# Mutating a minibinder against a YolD-like protein

The target is a YolD-like family protein from Paenibacillus, or possibly one domain of it.

Target sequence: MTNMLRSQIEYWFNSKTLLTIKILNAKGKEESLHGRIISYEPESNNILFYEDDFKRVDNILLSEILNVETS

Starting binder sequence: SEEERVKARLREKLRNFVEYYAPRLAGLSGEVGRAFEAAMRYINGEAGFDEVMAEVERAIKELEKEKDPQLKLAHLAFMGIANVVEKINQ

Predicted complex (target, then binder):
């Protein structure tokens, strides 16, 4: 289980840290998104991620996350 | 086909998302509840793209000026739902 990832996500959600998140998308391709975690709950399997530049909300499953970097 | 497998993954993702948020937010108003019901019907194959997008877009418009934190969360959730539904149908 990815308890360390969940703890990091909770921290970034609470601090509204600007992130670059790399996901495996539905097409099986790596996709990088730039934004902030705007919703996360400890028991959930997803986050809401807001891409500031596009004013777009992404639903991201924790299982889709390959890598996260802070700005 | 590969296209159909991609759409199936997106539908499964949408189901996970809607099933998480609907119980938490559907009771905020009749409009929010109706939009989540449309999303569930869409996921279950009981409604088409036009029906779900009409209801979700209506909810997004109603919610865009709301200041209450839970209504703002519902607004973001429906923006995410619309995003996934559009990807399924492109």
């Amino acid at each position: 289980m990815t308890n360390m990832l969940r703890s990091q996500i909770e921290y970034w959600f609470n601090s509204k840290t600007l992130l670059t998140i790399k996901i495996l998308n539905a097409k099986g391709k790596e996709e990088s998104l730039h934004g902030r975690i705007i919703s996360y709950e400890p028991e959930s399997n997803n986050i809401l991620f807001y891409e500031d530049d596009f004013k777009r909300v992404d639903n991201i499953l924790l299982s889709e996350i390959l890598n996260v970097e802070t700005s | 086909s590969e296209e159909e497998r991609v759409k199936a993954r997106l539908r499964e993702k949408l189901r996970n998302f809607v099933e998480y948020y609907a119980p938490r937010l559907a009771g905020l108003s009749g409009e929010v509840g109706r939009a989540f019901e449309a999303a569930m019907r869409y996921i279950n194959g009981e409604a088409g793209f036009d029906e779900v997008m009409a209801e979700v877009e209506r909810a997004i418009k109603e919610l865009e000026k709301e200041k209450d934190p839970q209504l703002k969360l519902a607004h973001l959730a429906f923006m995410g739902i619309a995003n996934v539904v559009e990807k399924i149908n492109q």

All structures and effects on binding described here are computed predictions, not measurements.

## Step 1: V6L

Problem. What happens when Val6, in the binder's first helix, becomes the longer leucine?

Solution. V6L is predicted to be strongly deleterious, and the starting design remains the parent sequence. Valine rests against the target's loop residues Ala26 and Lys27, and so does leucine. The compact, branched valine may fit this loop better, but the contacts alone do not explain the penalty.

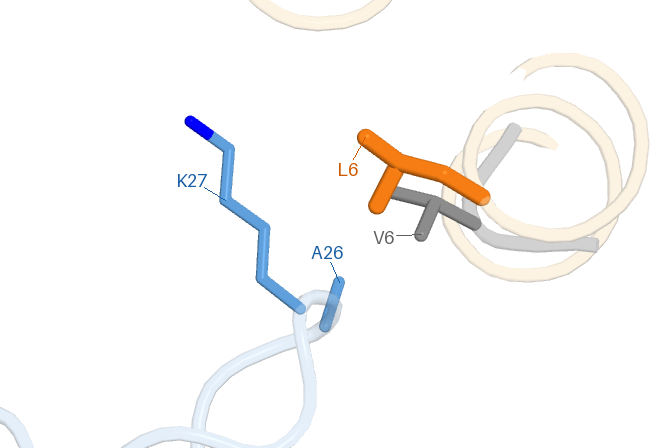
V6L beside target Ala26 and Lys27, with the old side chain gray, the new one orange and target residues blue, as in all the close-ups. These views use one predicted model apiece and draw its polar contacts as dashes; some don't hold up in repeat predictions, and the text doesn't count them.

## Step 2: L76A

Problem. How does the binder respond when Leu76 in helix 4 is shortened to alanine?

Solution. The prediction is strongly beneficial, so L76A enters the parent sequence. Leucine packs against target Ile38, whereas alanine only grazes Ile38, Leu48 and Val57. Elsewhere, binder Tyr21 gains packing with target Glu41 and loses its hydrogen bond to Ser39, while binder Lys13 stops packing against target Leu61 and Glu64. Removing bulk may let the helix settle more comfortably onto the target's strands.

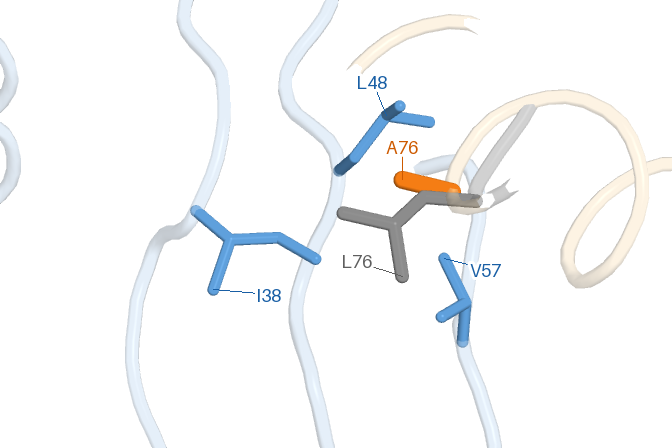
L76A with target Ile38, Leu48 and Val57.

## Step 3: L73Y

Problem. What is the effect of tyrosine in place of Leu73, also in helix 4?

Solution. L73Y is predicted to be strongly deleterious and is discarded. Leucine lies in light contact with target Ser39, Glu41 and Leu48. With tyrosine, the binder cannot be placed reliably on the target, so its new contacts are unknown. A large, rigid ring may be too much for this space.

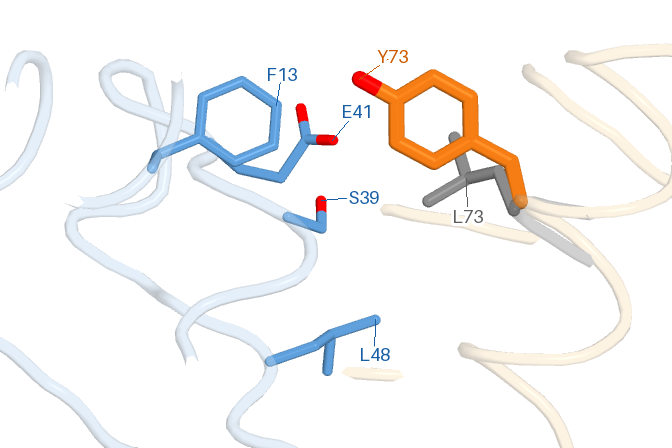
L73Y overlaid on the parent's pose, with target Phe13, Ser39, Glu41 and Leu48.

## Step 4: V32I

Problem. Does it matter if Val32 in binder helix 2 becomes isoleucine?

Solution. This mutation is predicted to be neutral, and the parent sequence keeps valine. Neither side chain makes lasting contact with the target, so a conservative exchange here has little obvious way to affect the interface.

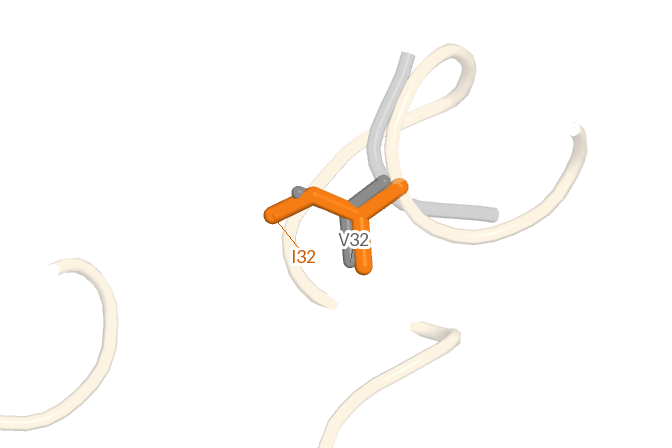
V32I, with no target residue near enough to be shown.

## Step 5: F49Y/V84M/I88V

Problem. Phe49 in helix 3 becomes tyrosine, while Val84 and Ile88 in helix 4 become methionine and valine. How does the combination fare?

Solution. Together they are predicted to be beneficial, and all three join the parent sequence. Positions 49 and 88 have no persistent target contact before or after. The longer Met84 reaches target Asn59, which valine does not, and binder Lys87 gains a salt bridge to target Asp58. These additions plausibly explain the gain, but no single mutation can be credited.

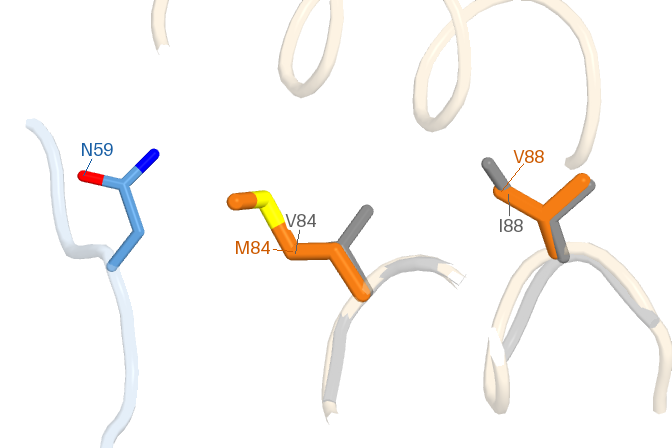
V84M and I88V, with target Asn59.

## Step 6: R9V/L10F/F17W

Problem. What follows when binder helix 1 takes valine at Arg9, phenylalanine at Leu10 and tryptophan at Phe17?

Solution. A strongly deleterious effect is predicted, and the set is dropped. In the parent sequence, Arg9 hydrogen-bonds to the backbone of target Ala26, Leu10 packs against that same residue, and Phe17 lies on target Leu48 and Asn59. The variant has no dependable bound arrangement. Valine cannot supply arginine's hydrogen bond, and the larger rings may crowd the interface, but these effects cannot be separated.

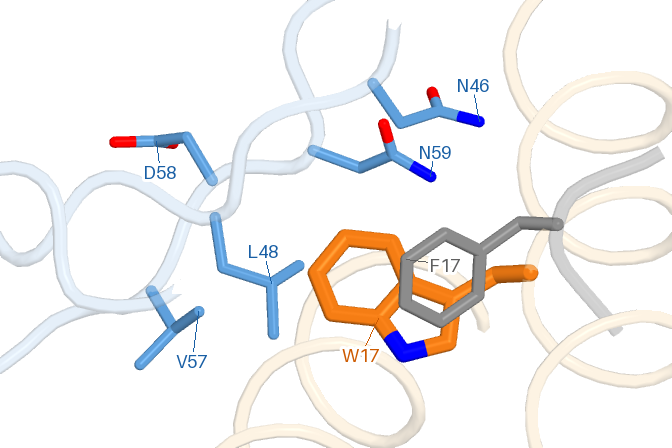
F17W with target Asn46, Leu48, Val57, Asp58 and Asn59.

## Step 7: R24N

Problem. What does replacing Arg24 in binder helix 1 with asparagine do?

Solution. R24N is predicted to be deleterious, so arginine stays. Its long, positively charged side chain forms a salt bridge with Glu43 in a target loop. Asparagine is shorter and uncharged and keeps no regular contact with the target, making the lost charge pair the likely cause.

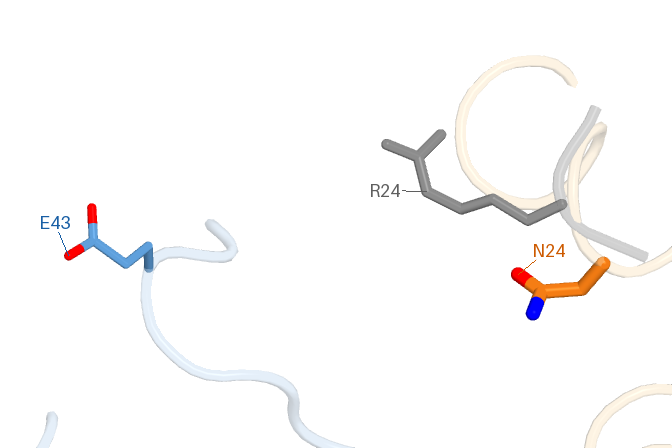
R24N with target Glu43.

## Step 8: K13R/L73A/N83R

Problem. Arginine replaces both Lys13 in helix 1 and Asn83 in helix 4, and Leu73 becomes alanine. What is the result?

Solution. The combination is predicted to be strongly deleterious and is not kept. Binder Lys13 normally packs against target Asn59, hydrogen-bonds to its backbone and pairs with Glu64. Binder Asn83 rests on target Arg56 and hydrogen-bonds to Asp58 and the Val57 backbone, while Leu73 only brushes the target. The variant's position is too uncertain to assign contacts. Arginine's bulkier tip may disturb these polar arrangements, though any of the mutations could be responsible.

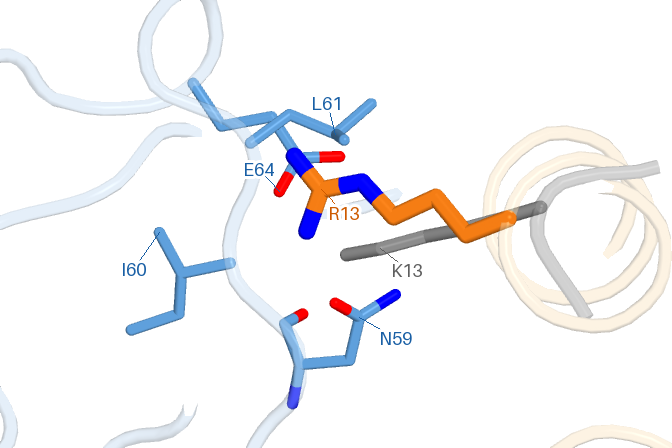
K13R overlaid on the parent's pose, with target Asn59, Ile60, Leu61 and Glu64.

## Step 9: R24E

Problem. How does glutamate fare at binder position 24?

Solution. The predicted effect is strongly deleterious, and Arg24 is retained. The salt bridge to target Glu43 disappears with nothing in its place. Binder Tyr20 and Tyr21 also lose their packing against target Glu41, and binder Lys87 loses its bridge to Asp58. Asparagine in step 7 merely removes the positive charge. Glutamate reverses it near an acidic patch, and repulsion may explain the larger penalty.

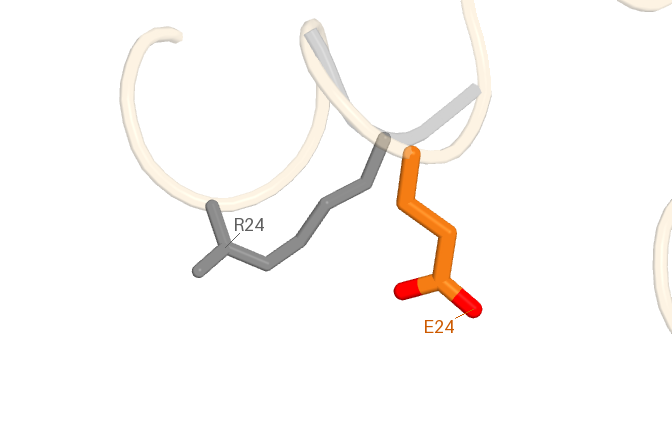
R24E, with the parent binder overlaid on the new pose and no target residue near enough to be shown.

## Step 10: M79F

Problem. What happens when Met79 in binder helix 4 becomes phenylalanine?

Solution. M79F is predicted to be strongly deleterious, leaving the parent sequence unchanged. Both residues pack against target Val57, so the contacts do not account for the difference. Flexible methionine may adapt to this strand in a way that a flat ring cannot.

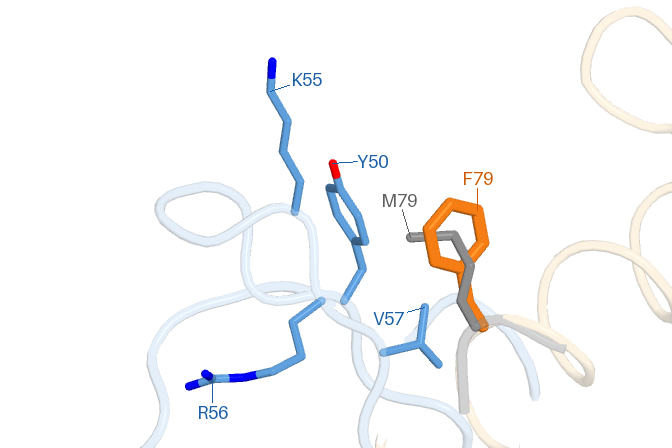
M79F with target Tyr50, Lys55, Arg56 and Val57.

## Step 11: Y21W

Problem. What is the effect of tryptophan at Tyr21 in binder helix 1?

Solution. The exchange is predicted to be neutral, and tyrosine stays. Tryptophan packs against target Glu41 just as tyrosine does. Either aromatic face appears able to cover this residue, and the extra ring brings no evident advantage.

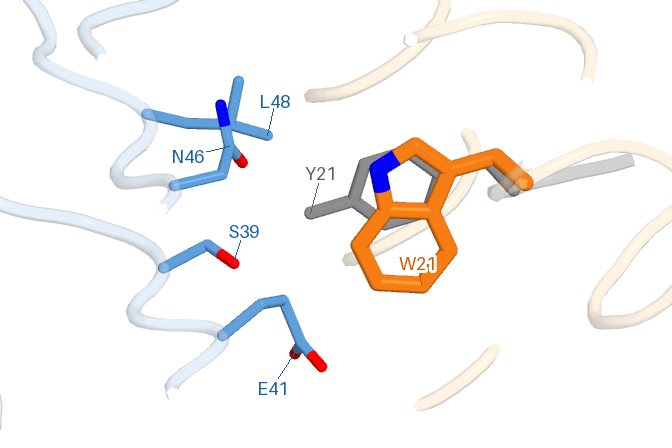
Y21W with target Ser39, Glu41, Asn46 and Leu48.

## Step 12: N83E

Problem. How does the design change when Asn83 in helix 4 becomes glutamate?

Solution. N83E is predicted to be deleterious and is set aside. Glutamate still packs against target Arg56 but loses asparagine's hydrogen bonds to Asp58 and the Val57 backbone. Binder Lys87 also loses its salt bridge to Asp58. An amide can both donate and accept hydrogen bonds, whereas a carboxylate only accepts them and probably repels the nearby aspartate.

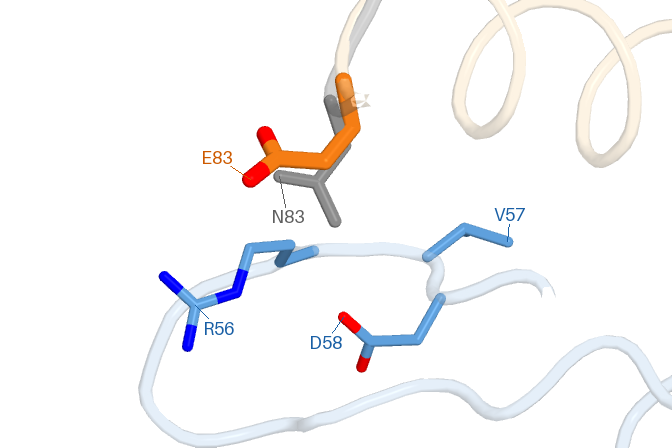
N83E with target Arg56, Val57 and Asp58.

## Step 13: Y21T

Problem. What happens if binder Tyr21 becomes threonine?

Solution. The prediction is deleterious, so the parent sequence keeps tyrosine. Threonine loses the packing against target Glu41 and finds no other stable partner. It retains a hydroxyl group, which tryptophan in step 11 lacks, so the comparison suggests that reach and ring surface matter more than the hydroxyl.

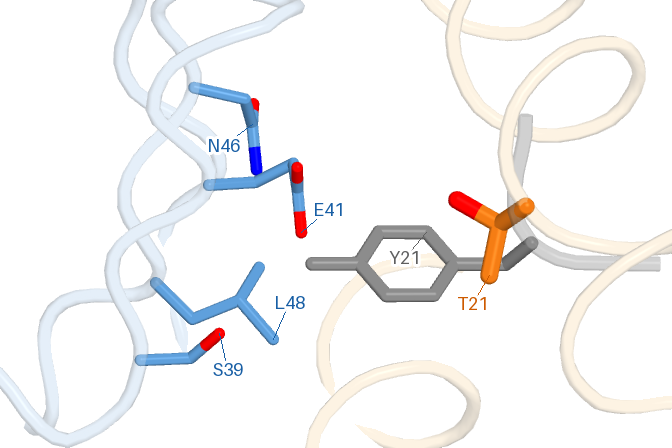
Y21T with target Ser39, Glu41, Asn46 and Leu48.

## Step 14: V6F

Problem. How does phenylalanine compare with Val6 in binder helix 1?

Solution. V6F is predicted to be deleterious and is not adopted. The ring touches the same target residues as valine, Ala26 and Lys27, so the contacts again offer no explanation. Together with step 1, this suggests a preference for a compact side chain, although the penalty does not simply grow with size.

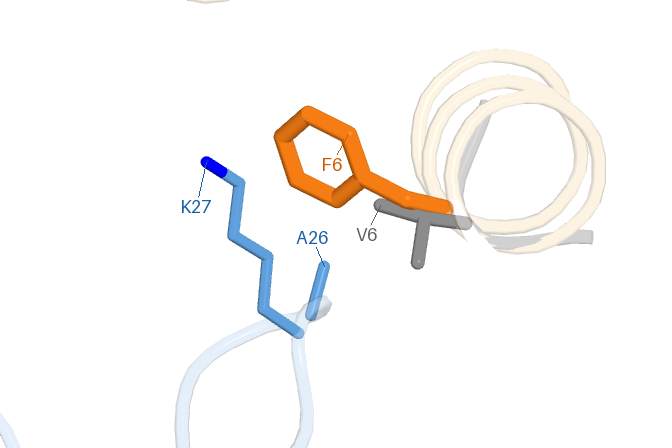
V6F with target Ala26 and Lys27.

## Step 15: L73V

Problem. What does shortening Leu73 in binder helix 4 to valine do?

Solution. A neutral effect is predicted, and leucine remains in the parent sequence. Valine still grazes target Ser39 and Leu48 but no longer Glu41, while binder Ala76 now packs against target Ile38. Given the result for tyrosine in step 3, this position seems to tolerate a little less bulk more readily than a large ring.

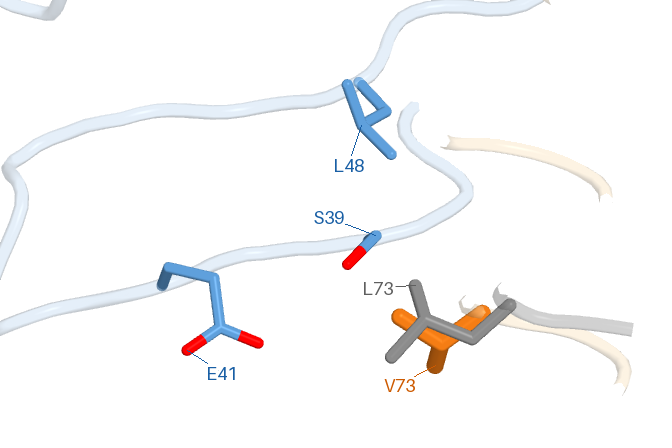
L73V with target Ser39, Glu41 and Leu48.

## Step 16: L10Y/L73F/A76L

Problem. Leu10 in helix 1 becomes tyrosine, while in helix 4 Leu73 becomes phenylalanine and Ala76 returns to leucine. How does this variant fare?

Solution. It is predicted to be strongly deleterious, and none of the mutations is kept. Binder Tyr10 preserves packing against target Ala26, which binder Arg9 now packs against too. Phe73 presses more fully on target Ser39 and Leu48, and Leu76 on Ile38, but binder Lys87 loses its bridge to Asp58. More packing evidently need not mean a better fit. Step 2 makes Leu76 a suspect, although its share here is not isolated.

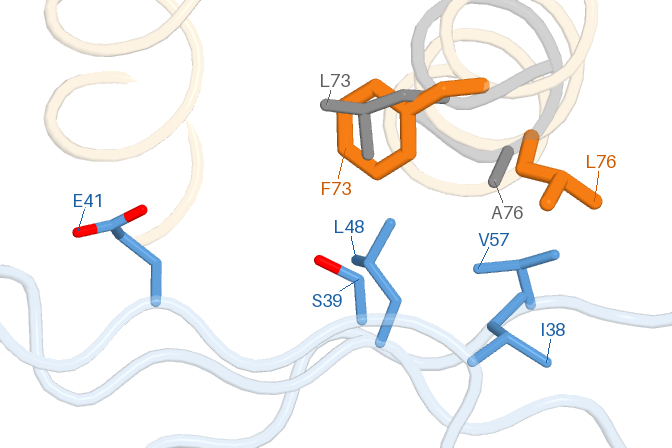
L73F and A76L with target Ile38, Ser39, Glu41, Leu48 and Val57.

## Step 17: E2M/Y21H/M79Q

Problem. What results from methionine at Glu2 and histidine at Tyr21 in helix 1, together with glutamine at Met79 in helix 4?

Solution. Strongly deleterious is the prediction, and the parent sequence stands. Binder Glu2 has no consistent target partner, but Tyr21 covers target Glu41 and Met79 covers Val57. No trustworthy pose emerges for the variant. A smaller ring at 21 and a polar amide against the hydrophobic Val57 could each contribute, but neither is tested alone.

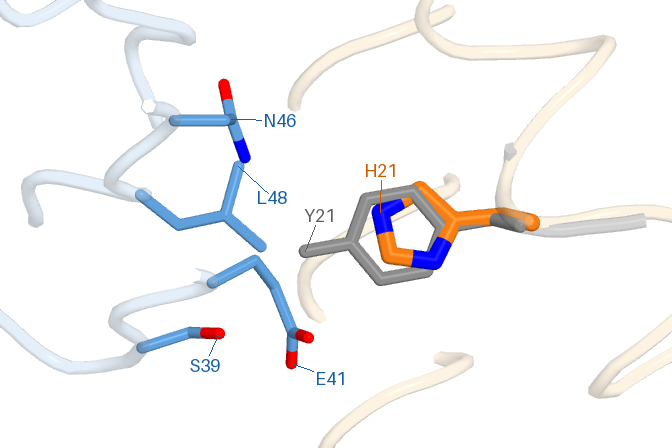
Y21H overlaid on the parent's pose, with target Ser39, Glu41, Asn46 and Leu48.

## Step 18: F17T

Problem. What is the effect of threonine in place of Phe17 in binder helix 1?

Solution. F17T is predicted to be deleterious, so phenylalanine is retained. Its ring spans target Leu48 and Asn59, whereas threonine only skims Asn59. The short, polar side chain probably leaves hydrophobic surface on Leu48 uncovered.

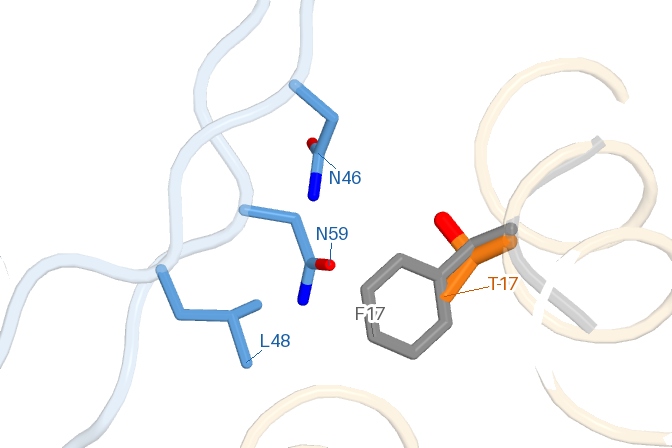
F17T with target Asn46, Leu48 and Asn59.

## Step 19: G80A

Problem. What happens when Gly80 in binder helix 4 becomes alanine?

Solution. G80A is predicted to be beneficial and becomes part of the parent sequence. Glycine makes only slight contact with target Val57, while alanine's methyl group packs against it. The mutation likely fills a small gap, and alanine's greater preference for helices may also help.

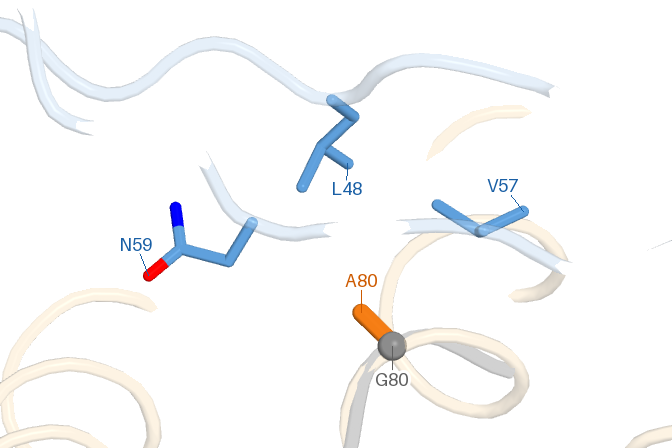
G80A with target Leu48, Val57 and Asn59.

## The final design

The best design carries F49Y/L76A/G80A/V84M/I88V. It is predicted to be a large improvement over the start, with a confidently modelled interface.

Final binder sequence: SEEERVKARLREKLRNFVEYYAPRLAGLSGEVGRAFEAAMRYINGEAGYDEVMAEVERAIKELEKEKDPQLKLAHAAFMAIANMVEKVNQ

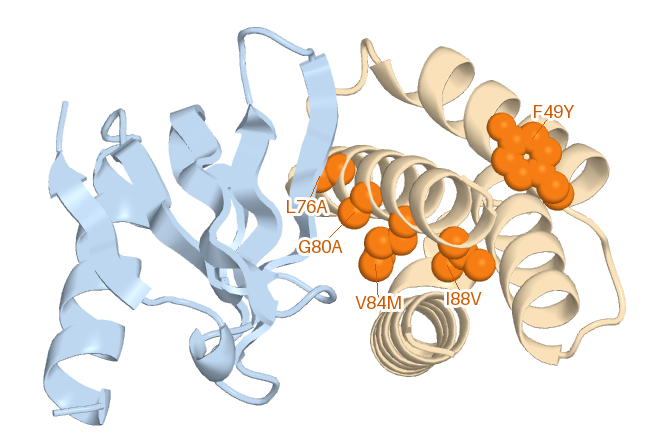
The final complex, with the target pale blue, the binder pale orange and side chains that differ from the start shown as orange spheres.

## What this target wants from a binder

The predictions favor helices 1 and 4 lying against the target's strands and neighboring loops. Along helix 1, they favor compact Val6 against target Ala26 and Lys27, a large hydrophobic ring at 17 over target Leu48 and Asn59, tyrosine or tryptophan at 21 against target Glu41, and a positive charge at 24 near target Glu43. The final model also has binder Arg9 and Leu10 holding target Ala26, Lys13 engaging target Asn59 and Glu64, and Tyr20 hydrogen-bonding to target Glu41 and packing against it and Ser44. None of those four binder positions is tested alone.

Along helix 4, the predictions favor modest side chains: leucine or valine at 73, alanine at 76 and 80, and flexible methionine at 79, with the last two positions packing against target Val57. Binder Asn83 supplies an amide for target Asp58 and the Val57 backbone. Met84 against target Asn59 and Lys87 paired with target Asp58 complete this edge.

The predictions disfavor larger residues at binder position 6, tyrosine at 73, leucine at 76 and phenylalanine at 79. They also weigh against shrinking the rings at 17 or 21 to threonine, removing the positive charge at 24, and placing glutamate at 24 or 83, beside the target's own acidic residues.